# Binding the loops and helices of a bacterial acetyltransferase

This site on a bacterial GCN5-related N-acetyltransferase poses a problem of mixed chemistry. Its loops and helices present backbone polar groups, scattered charges and small nonpolar patches, so a binder must cover the nonpolar surface while replacing the water that satisfies the rest.

Target sequence: MSIEYSTTRPVSGPQLADVFRRSGIRRPVDDLARMERMAHAADLMVTAWDGERLVGVARSLTDFCFCCYLSDLAVDRAYQRQGIGKRLVEMTREALSDEVMLLLLAAPTAMSYYPHIGFDKADNAWRIPRKR

Starting binder sequence: SKHDKKVRKELVKAAKKLRKKLEKRGLNSTDKRQVRVAKNMLAKLLRKYYYKFKDKDGESKKEIREFADDLEKAKTMKDVIKVLKDIEKKMQ

Folding the sequences together gives this model.
């Protein structure tokens, strides 16, 4: 099995929805217009491919000079535990200069994962939840 | 289709604008930081227009995939600018 990574290969809303659905990440996968807008609006997309199948994605918003929010890190369940998620994060960091902070909010089940790949815990986050 | 021809024209205009912006800065073609930013700017532009094509035969989307592949291999500002010029030429 040969996984190819890209920072330039385009992703459609349906492809993004498919990998989100297959990963178990909770996103609005049935709202294809919204999924398309999410794919379009992202500033940085790092993707993992098995041939023509999108199997992993790191979708981020960034100004490239100060901050980057890694909004979605999703890997197809059948492809998990093979280092794809780590590689996607690594490539996200490589696309950013060292003057850029990389920030994310971890799912409760992933809290122990991120320290192992270099994240410091941030205790000063505040959010207003989206209603949909 | 008439829709896809409009999308192609919009993409060409956006590509030309980005190319002129990059050329105007007089950037050294080997500056890694500047090349990295330019690559991501163009990648976002390709992604923006990729989903707009309705392209039943997939020809316009296939061309964008080829530009993205070329862009992935780009190592210098000259390489990025070449991809932009190719877009302007081939997408009309």
């Amino acid at each position: 099995m040969s996984i190819e990574y890209s920072t330039t290969r385009p992703v459609s809303g349906p492809q993004l929805a498919d990998v989100f659905r297959r990963s178990g990440i909770r996103r609005p996968v049935d709202d294809l217009a919204r999924m398309e807008r999410m794919a379009h609006a992202a500033d940085l997309m790092v993707t993992a491919w098995d041939g023509e199948r999108l199997v992993g994605v790191a979708r981020s918003l960034t100004d490239f000079c100060f901050c980057c929010y890694l909004s979605d890190l999703a890997v197809d369940r059948a492809y998990q535990r093979q280092g794809i998620g780590k590689r996607l994060v690594e490539m996200t960091r490589e696309a950013l200069s060292d003057e850029v902070m990389l920030l994310l909010l971890a799912a409760p089940t992933a809290m122990s994962y991120y320290p192992h790949i270099g994240f410091d815990k941030a205790d000063n986050a505040w959010r207003i939840p989206r209603k949909r | 289709s008439k829709h896809d021809k409009k999308v192609r024209k919009e993409l060409v205009k956006a590509a030309k604008k980005l190319r002129k912006k990059l050329e105007k800065r007089g950037l050294n073609s080997t500056d890694k930081r500047q090349v990295r930013v330019a690559k991501n700017m163009l990648a976002k532009l390709l992604r923006k227009y990729y989903y707009k094509f309705k392209d039943k035969d997939g020809e316009s989307k296939k061309e964008i995939r080829e530009f993205a592949d070329d862009l992935e291999k780009a190592k210098t500002m000259k390489d990025v600018i070449k991809v932009l010029k190719d877009i302007e030429k081939k997408m009309q």

The 92-residue minibinder meets the target with its second and third helices. Each variant carries replacements in the binder and is compared with the parent, the best design up to that point. All structures and outcomes here come from computation, not from laboratory measurement.

## Helix 2 and the target's acidic residues

Arg36Gln replaces a helix 2 arginine that rests against target Ala95 and hydrogen-bonds to its backbone. In predicted binding, this variant is probably indistinguishable from the parent, and it is not kept. Glutamine still touches Ala95 but makes no hydrogen bond, which suggests that neither that bond nor the positive charge contributes much.

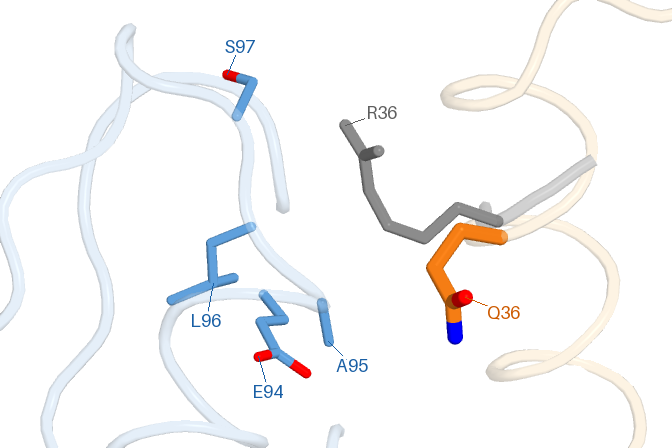
Arg36Gln beside target Glu94, Ala95 and Ser97, with the old side chain in gray, the new one in orange and target residues in blue. Here and below, any dashes link polar atoms that lie close in one sampled model; the text follows the consensus of the predictions, so the two can differ.

Lys44Tyr, farther along helix 2, replaces a lysine that lies against target Ala42 and forms a salt bridge with target Asp43. It is predicted to weaken binding greatly and is dropped. The variant cannot be placed reliably on the target, so its contacts are unknown. The lost charge pair and the bulk of the ring are both plausible causes.

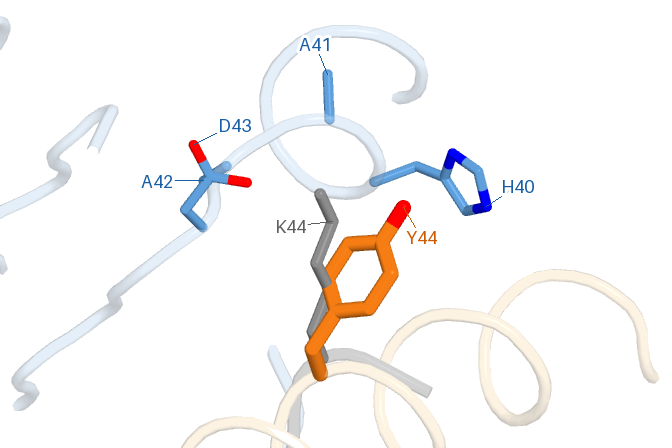
Lys44Tyr with target His40, Ala41, Ala42 and Asp43.

Arg33Ser/Arg65Lys changes both contacting helices. Binder Arg33, on helix 2, pairs with target Glu99, while binder Arg65, on helix 3, pairs with target Glu52 and lies against the like-charged target Arg9. This variant is a far weaker predicted binder than the parent, which stays. Serine makes no lasting contact; lysine keeps the salt bridge, remains near Arg9 and packs against target Pro10 instead. Binder Arg47 also loses its packing with target Ala39. The missing Glu99 pairing may matter, but neither replacement is tested alone.

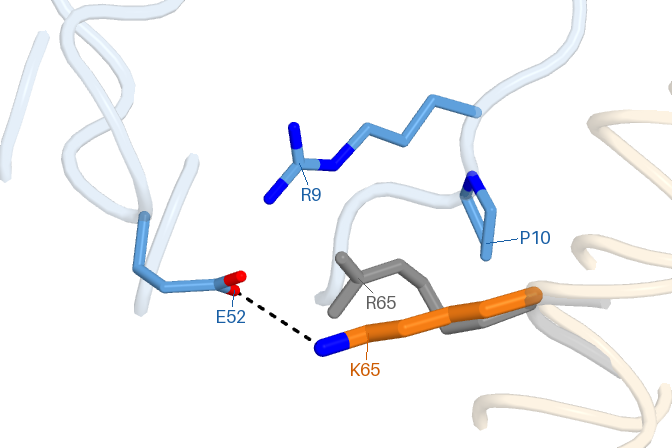
Arg65Lys among target Arg9, Pro10 and Glu52.

## Helix 2 between target Pro10 and His40

Arg47Pro replaces a helix 2 arginine that hydrogen-bonds to the backbone of target Ala39 and Ala42 and contacts target Ala39 and Met45. The binder carrying it falls far short of the parent in predicted binding and is set aside. No dependable bound arrangement emerges. Proline cannot donate those hydrogen bonds and probably distorts the helix as well.

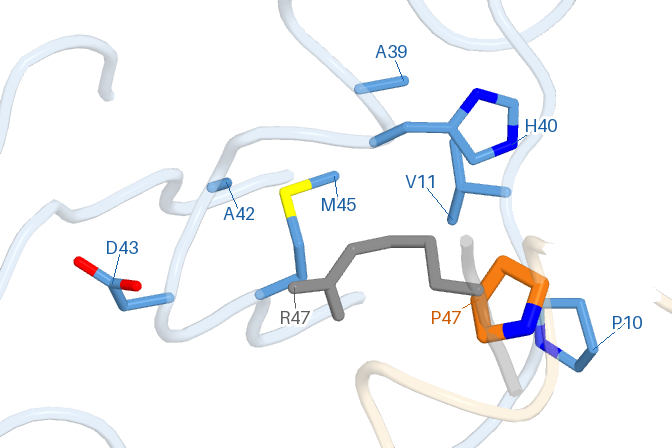
Arg47Pro near target Ala39, Ala42 and Met45.

Tyr50Ile, one turn along, exchanges a ring that sits against target Pro10 for a branched aliphatic group. Binding is computed to be about as tight as the parent's, so tyrosine stays. Isoleucine preserves the proline contact, and binder Tyr51 gains one with target Ser12. Nonpolar surface appears sufficient here, whether aromatic or not.

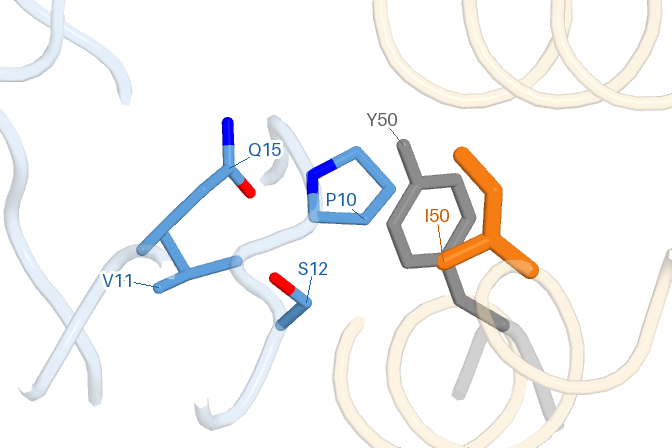
Tyr50Ile beside target Pro10, Val11, Ser12 and Gln15.

Arg47Asn puts a short, neutral amide in place of the arginine that reaches the backbone of target Ala39 and Ala42. The replacement weakens predicted binding and is not retained. Asparagine instead touches target Pro10 and hydrogen-bonds to the backbone of target Val11. Binder Lys48 loses its packing with target His40, while binder Arg33 gains contact with target Ser97. The new hydrogen bond apparently cannot make up for those of arginine.

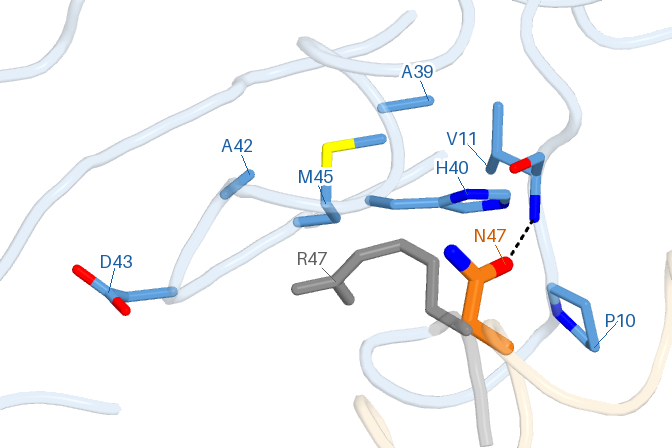
Arg47Asn with target Pro10, Val11, Ala39 and Ala42.

## Contacts around target His40, Ala95 and Thr8

Lys48Ser/Leu71Thr shortens a helix 2 lysine lying against target His40 and a helix 3 leucine touching target Thr8. As a variant of the parent, it is predicted to be a much weaker binder, and both replacements are dropped. Serine only grazes His40, threonine still meets Thr8, and binder Arg65 loses its packing with target Arg9. Serine and threonine both favor helices less than the residues they replace, which may contribute, though their effects are not separated here.

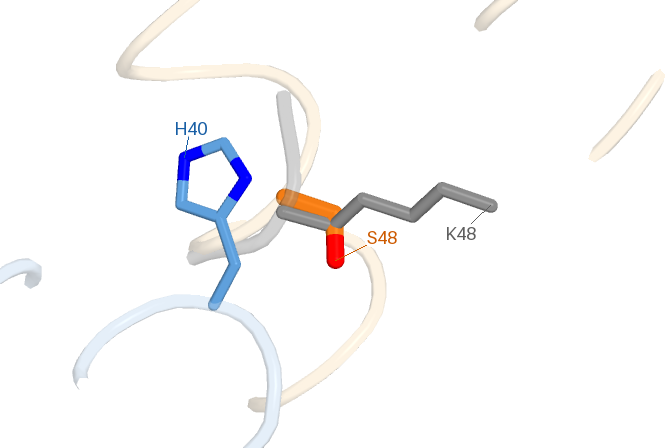
Lys48Ser next to target His40.

Arg36Lys keeps the charge of the arginine that touches and hydrogen-bonds to target Ala95. The resulting binder matches the parent in predicted binding, and the parent is unchanged. Lysine bonds to the backbone of target Glu94 instead, while binder Arg33 and Glu72 gain packing with target Ser97 and Thr7, respectively. The exact backbone partner at this position seems unimportant.

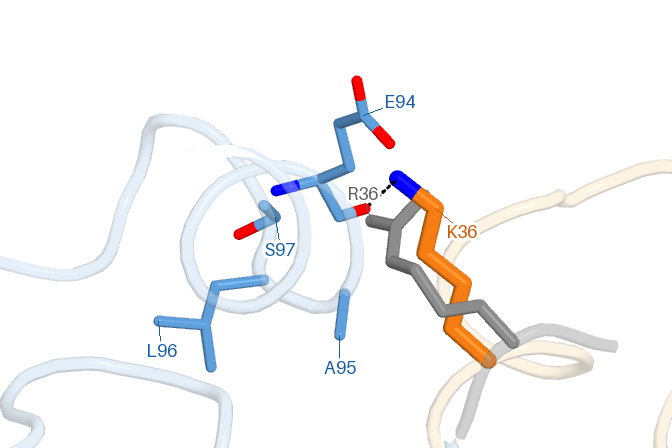
Arg36Lys beside target Glu94, Ala95 and Ser97.

Lys48Gly removes the side chain that leans on target His40. Modelled binding is probably no different from the parent's, and lysine is retained. Glycine hardly reaches the histidine, so this contact looks dispensable. That casts suspicion on Leu71Thr in the earlier pair, although glycine is not a direct test of serine.

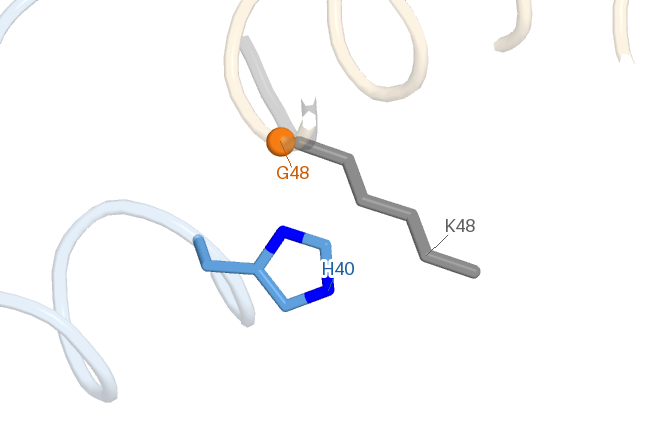
Lys48Gly next to target His40.

Arg36Glu/Ala68Phe reverses the charge facing target Ala95 and enlarges a helix 3 alanine that meets target Thr8 through packing and a backbone hydrogen bond. Together they sharply weaken predicted binding, and neither is kept. The complex is too uncertain to assign contacts. Phenylalanine may crowd the Thr8 loop, or glutamate may be repelled by target Glu94; this variant cannot distinguish the two.

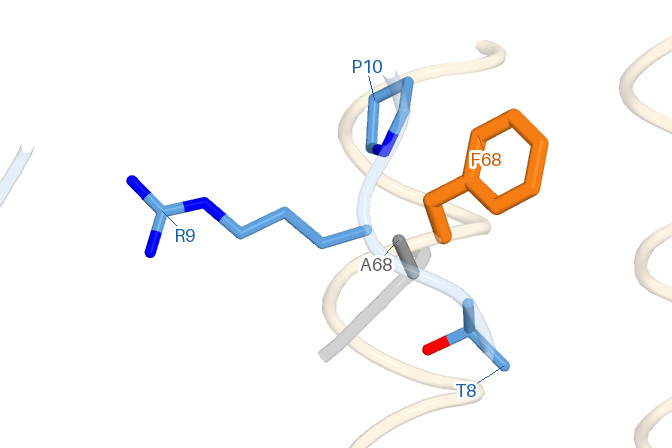
Ala68Phe with target Thr8, Arg9 and Pro10.

Ala43Met lengthens the helix 2 alanine that also touches target Thr8. This variant is expected to be a far weaker binder than the parent and is discarded. It yields no trustworthy bound structure. A likely explanation is that Thr8 fits closely between the two binder helices, leaving room for a methyl group but not for methionine.

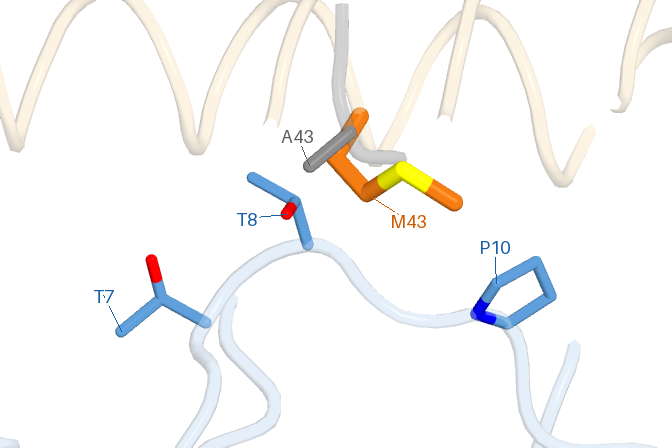
Ala43Met near target Thr7, Thr8 and Pro10.

## The binder's arginines on helices 2 and 3

Arg47Lys preserves the positive charge facing the backbone of target Ala39 and Ala42, but swaps guanidinium for an amine. The binder carrying it is predicted to underperform the parent, so arginine stays. Lysine bonds to the backbone of target Ala39, His40 and Ala42, and packs against His40 rather than target Met45. Binder Tyr51 gains contacts with target Val11 and Ala39, and binder Asp69 pairs with target Arg9. However, binder Lys44 loses its salt bridge, binder Lys48 its histidine contact and binder Glu72 its hydrogen bond to target Ser6. Charge alone seems insufficient, and arginine's shape may support the surrounding contacts.

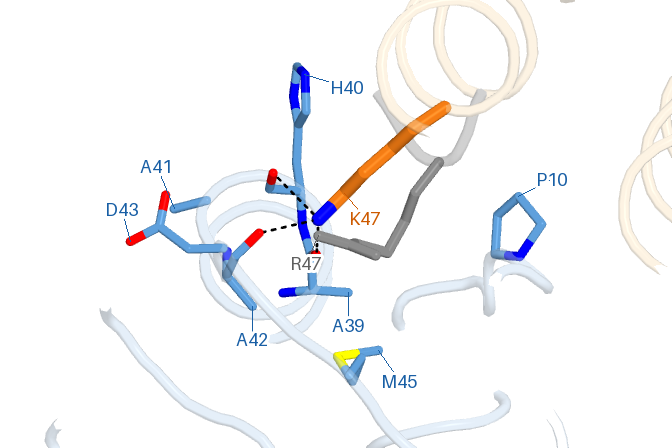
Arg47Lys among target Ala39, His40, Ala42 and Met45.

Arg36Asn places a short amide where arginine hydrogen-bonds to and rests on target Ala95. Predicted binding is probably tighter than the parent's, and this variant becomes the new parent. Asparagine only brushes target Glu94 and Ala95, while binder Arg33 gains contact with target Ser97. That contact also appears with Arg36Lys, without benefit, so the contacts do not explain the gain. A side chain shorter than glutamine or lysine may simply fit more easily.

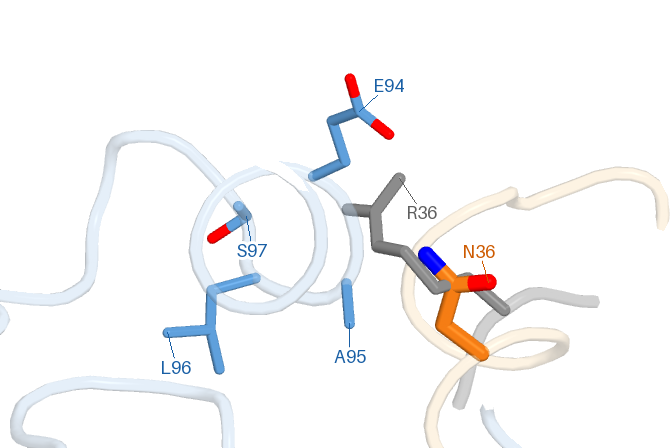
Arg36Asn beside target Glu94, Ala95 and Ser97.

Arg65Tyr replaces the helix 3 arginine that, in this parent, lies against target Arg9 and Pro10 and pairs with target Glu52. It greatly weakens computed binding and is dropped. Tyrosine keeps both packing contacts and bonds to the Pro10 backbone, but the salt bridge is gone. Binder Arg47 and Ile64 gain contact with Pro10, while binder Lys44 loses contact with target Ala42. Pairing with Glu52 may outweigh repulsion from Arg9, although the Arg33Ser/Arg65Lys variant shows that keeping this bridge is no guarantee.

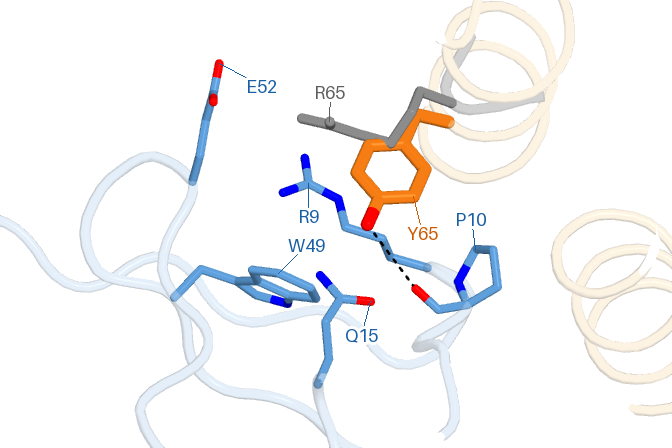
Arg65Tyr among target Arg9, Pro10 and Glu52.

## The surface facing target Phe64

Val37Gln/Leu84Ala changes a helix 2 valine that touches target Phe64 and a helix 4 leucine with no persistent target contact. This variant is a stronger predicted binder than the parent, and both replacements carry forward. Glutamine still lies against Phe64, and alanine likewise makes no lasting contact. Glutamine may cover the ring differently, or alanine may alter the binder's own packing, but the unchanged contacts give neither the credit.

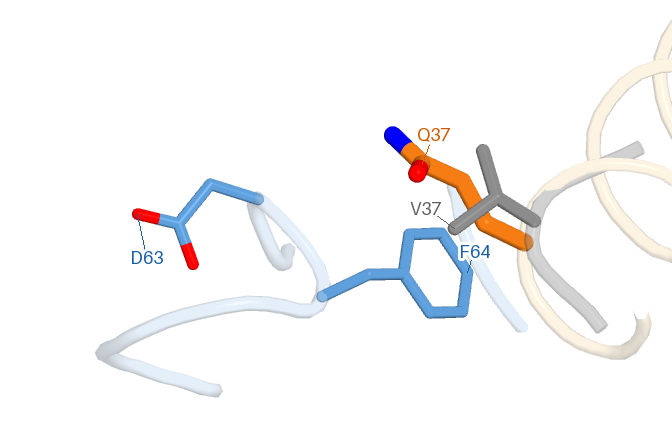
Val37Gln beside target Asp63 and Phe64.

Asn40Ala trims another helix 2 residue resting on target Phe64. The binder carrying it outperforms the parent in predicted binding and takes its place. Alanine keeps the ring contact. It plausibly avoids the cost of partly burying a polar amide, and it also favors a helix more than asparagine does.

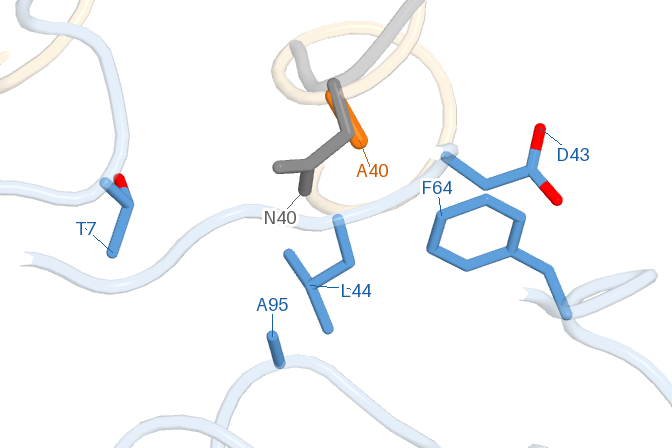
Asn40Ala with target Thr7, Asp43, Phe64 and Ala95.

## The interface as a whole

The best design is Arg36Asn/Val37Gln/Asn40Ala/Leu84Ala, with a confidently modelled interface and predicted binding far stronger than that of the starting binder.

Final binder sequence: SKHDKKVRKELVKAAKKLRKKLEKRGLNSTDKRQVNQAKAMLAKLLRKYYYKFKDKDGESKKEIREFADDLEKAKTMKDVIKVAKDIEKKMQ

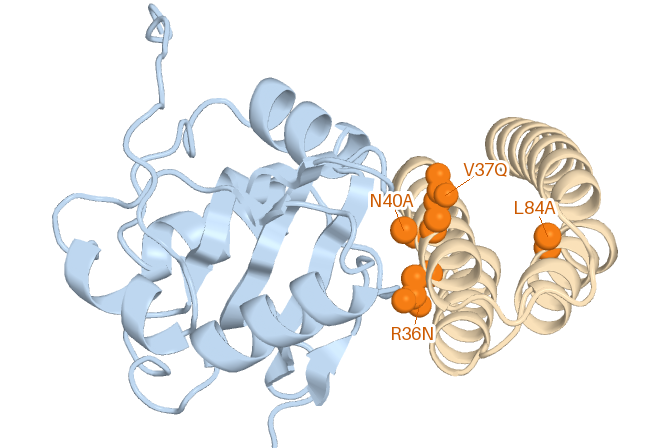
The final complex, with the target in pale blue, the binder in pale orange and side chains that differ from the start as orange spheres.

The predictions favor arginine at binder position 47, bonding to the backbone of target Ala39 and Ala42; even lysine falls short. They also favor keeping binder Lys44 and Arg65 opposite target Asp43 and Glu52. Binder Arg33, opposite target Glu99, looks worth preserving, though the evidence comes from a paired replacement.

Around target Thr8, the favored arrangement is a small binder Ala43 and, less certainly, Ala68 and Leu71. Binder Glu72 hydrogen-bonds to target Ser6 through Thr8, and binder Tyr51 covers target Pro10 through Ser12 and bonds to target Gln15, but neither is varied. Near target Ala95 and Phe64, the predictions prefer compact binder residues, Asn36 and Ala40, with Gln37 supported only alongside Ala84. Binder position 50 accepts isoleucine, and position 48 can lose its side chain. The changes to avoid are proline at position 47, aromatic rings in place of the salt bridges, and added bulk against target Thr8.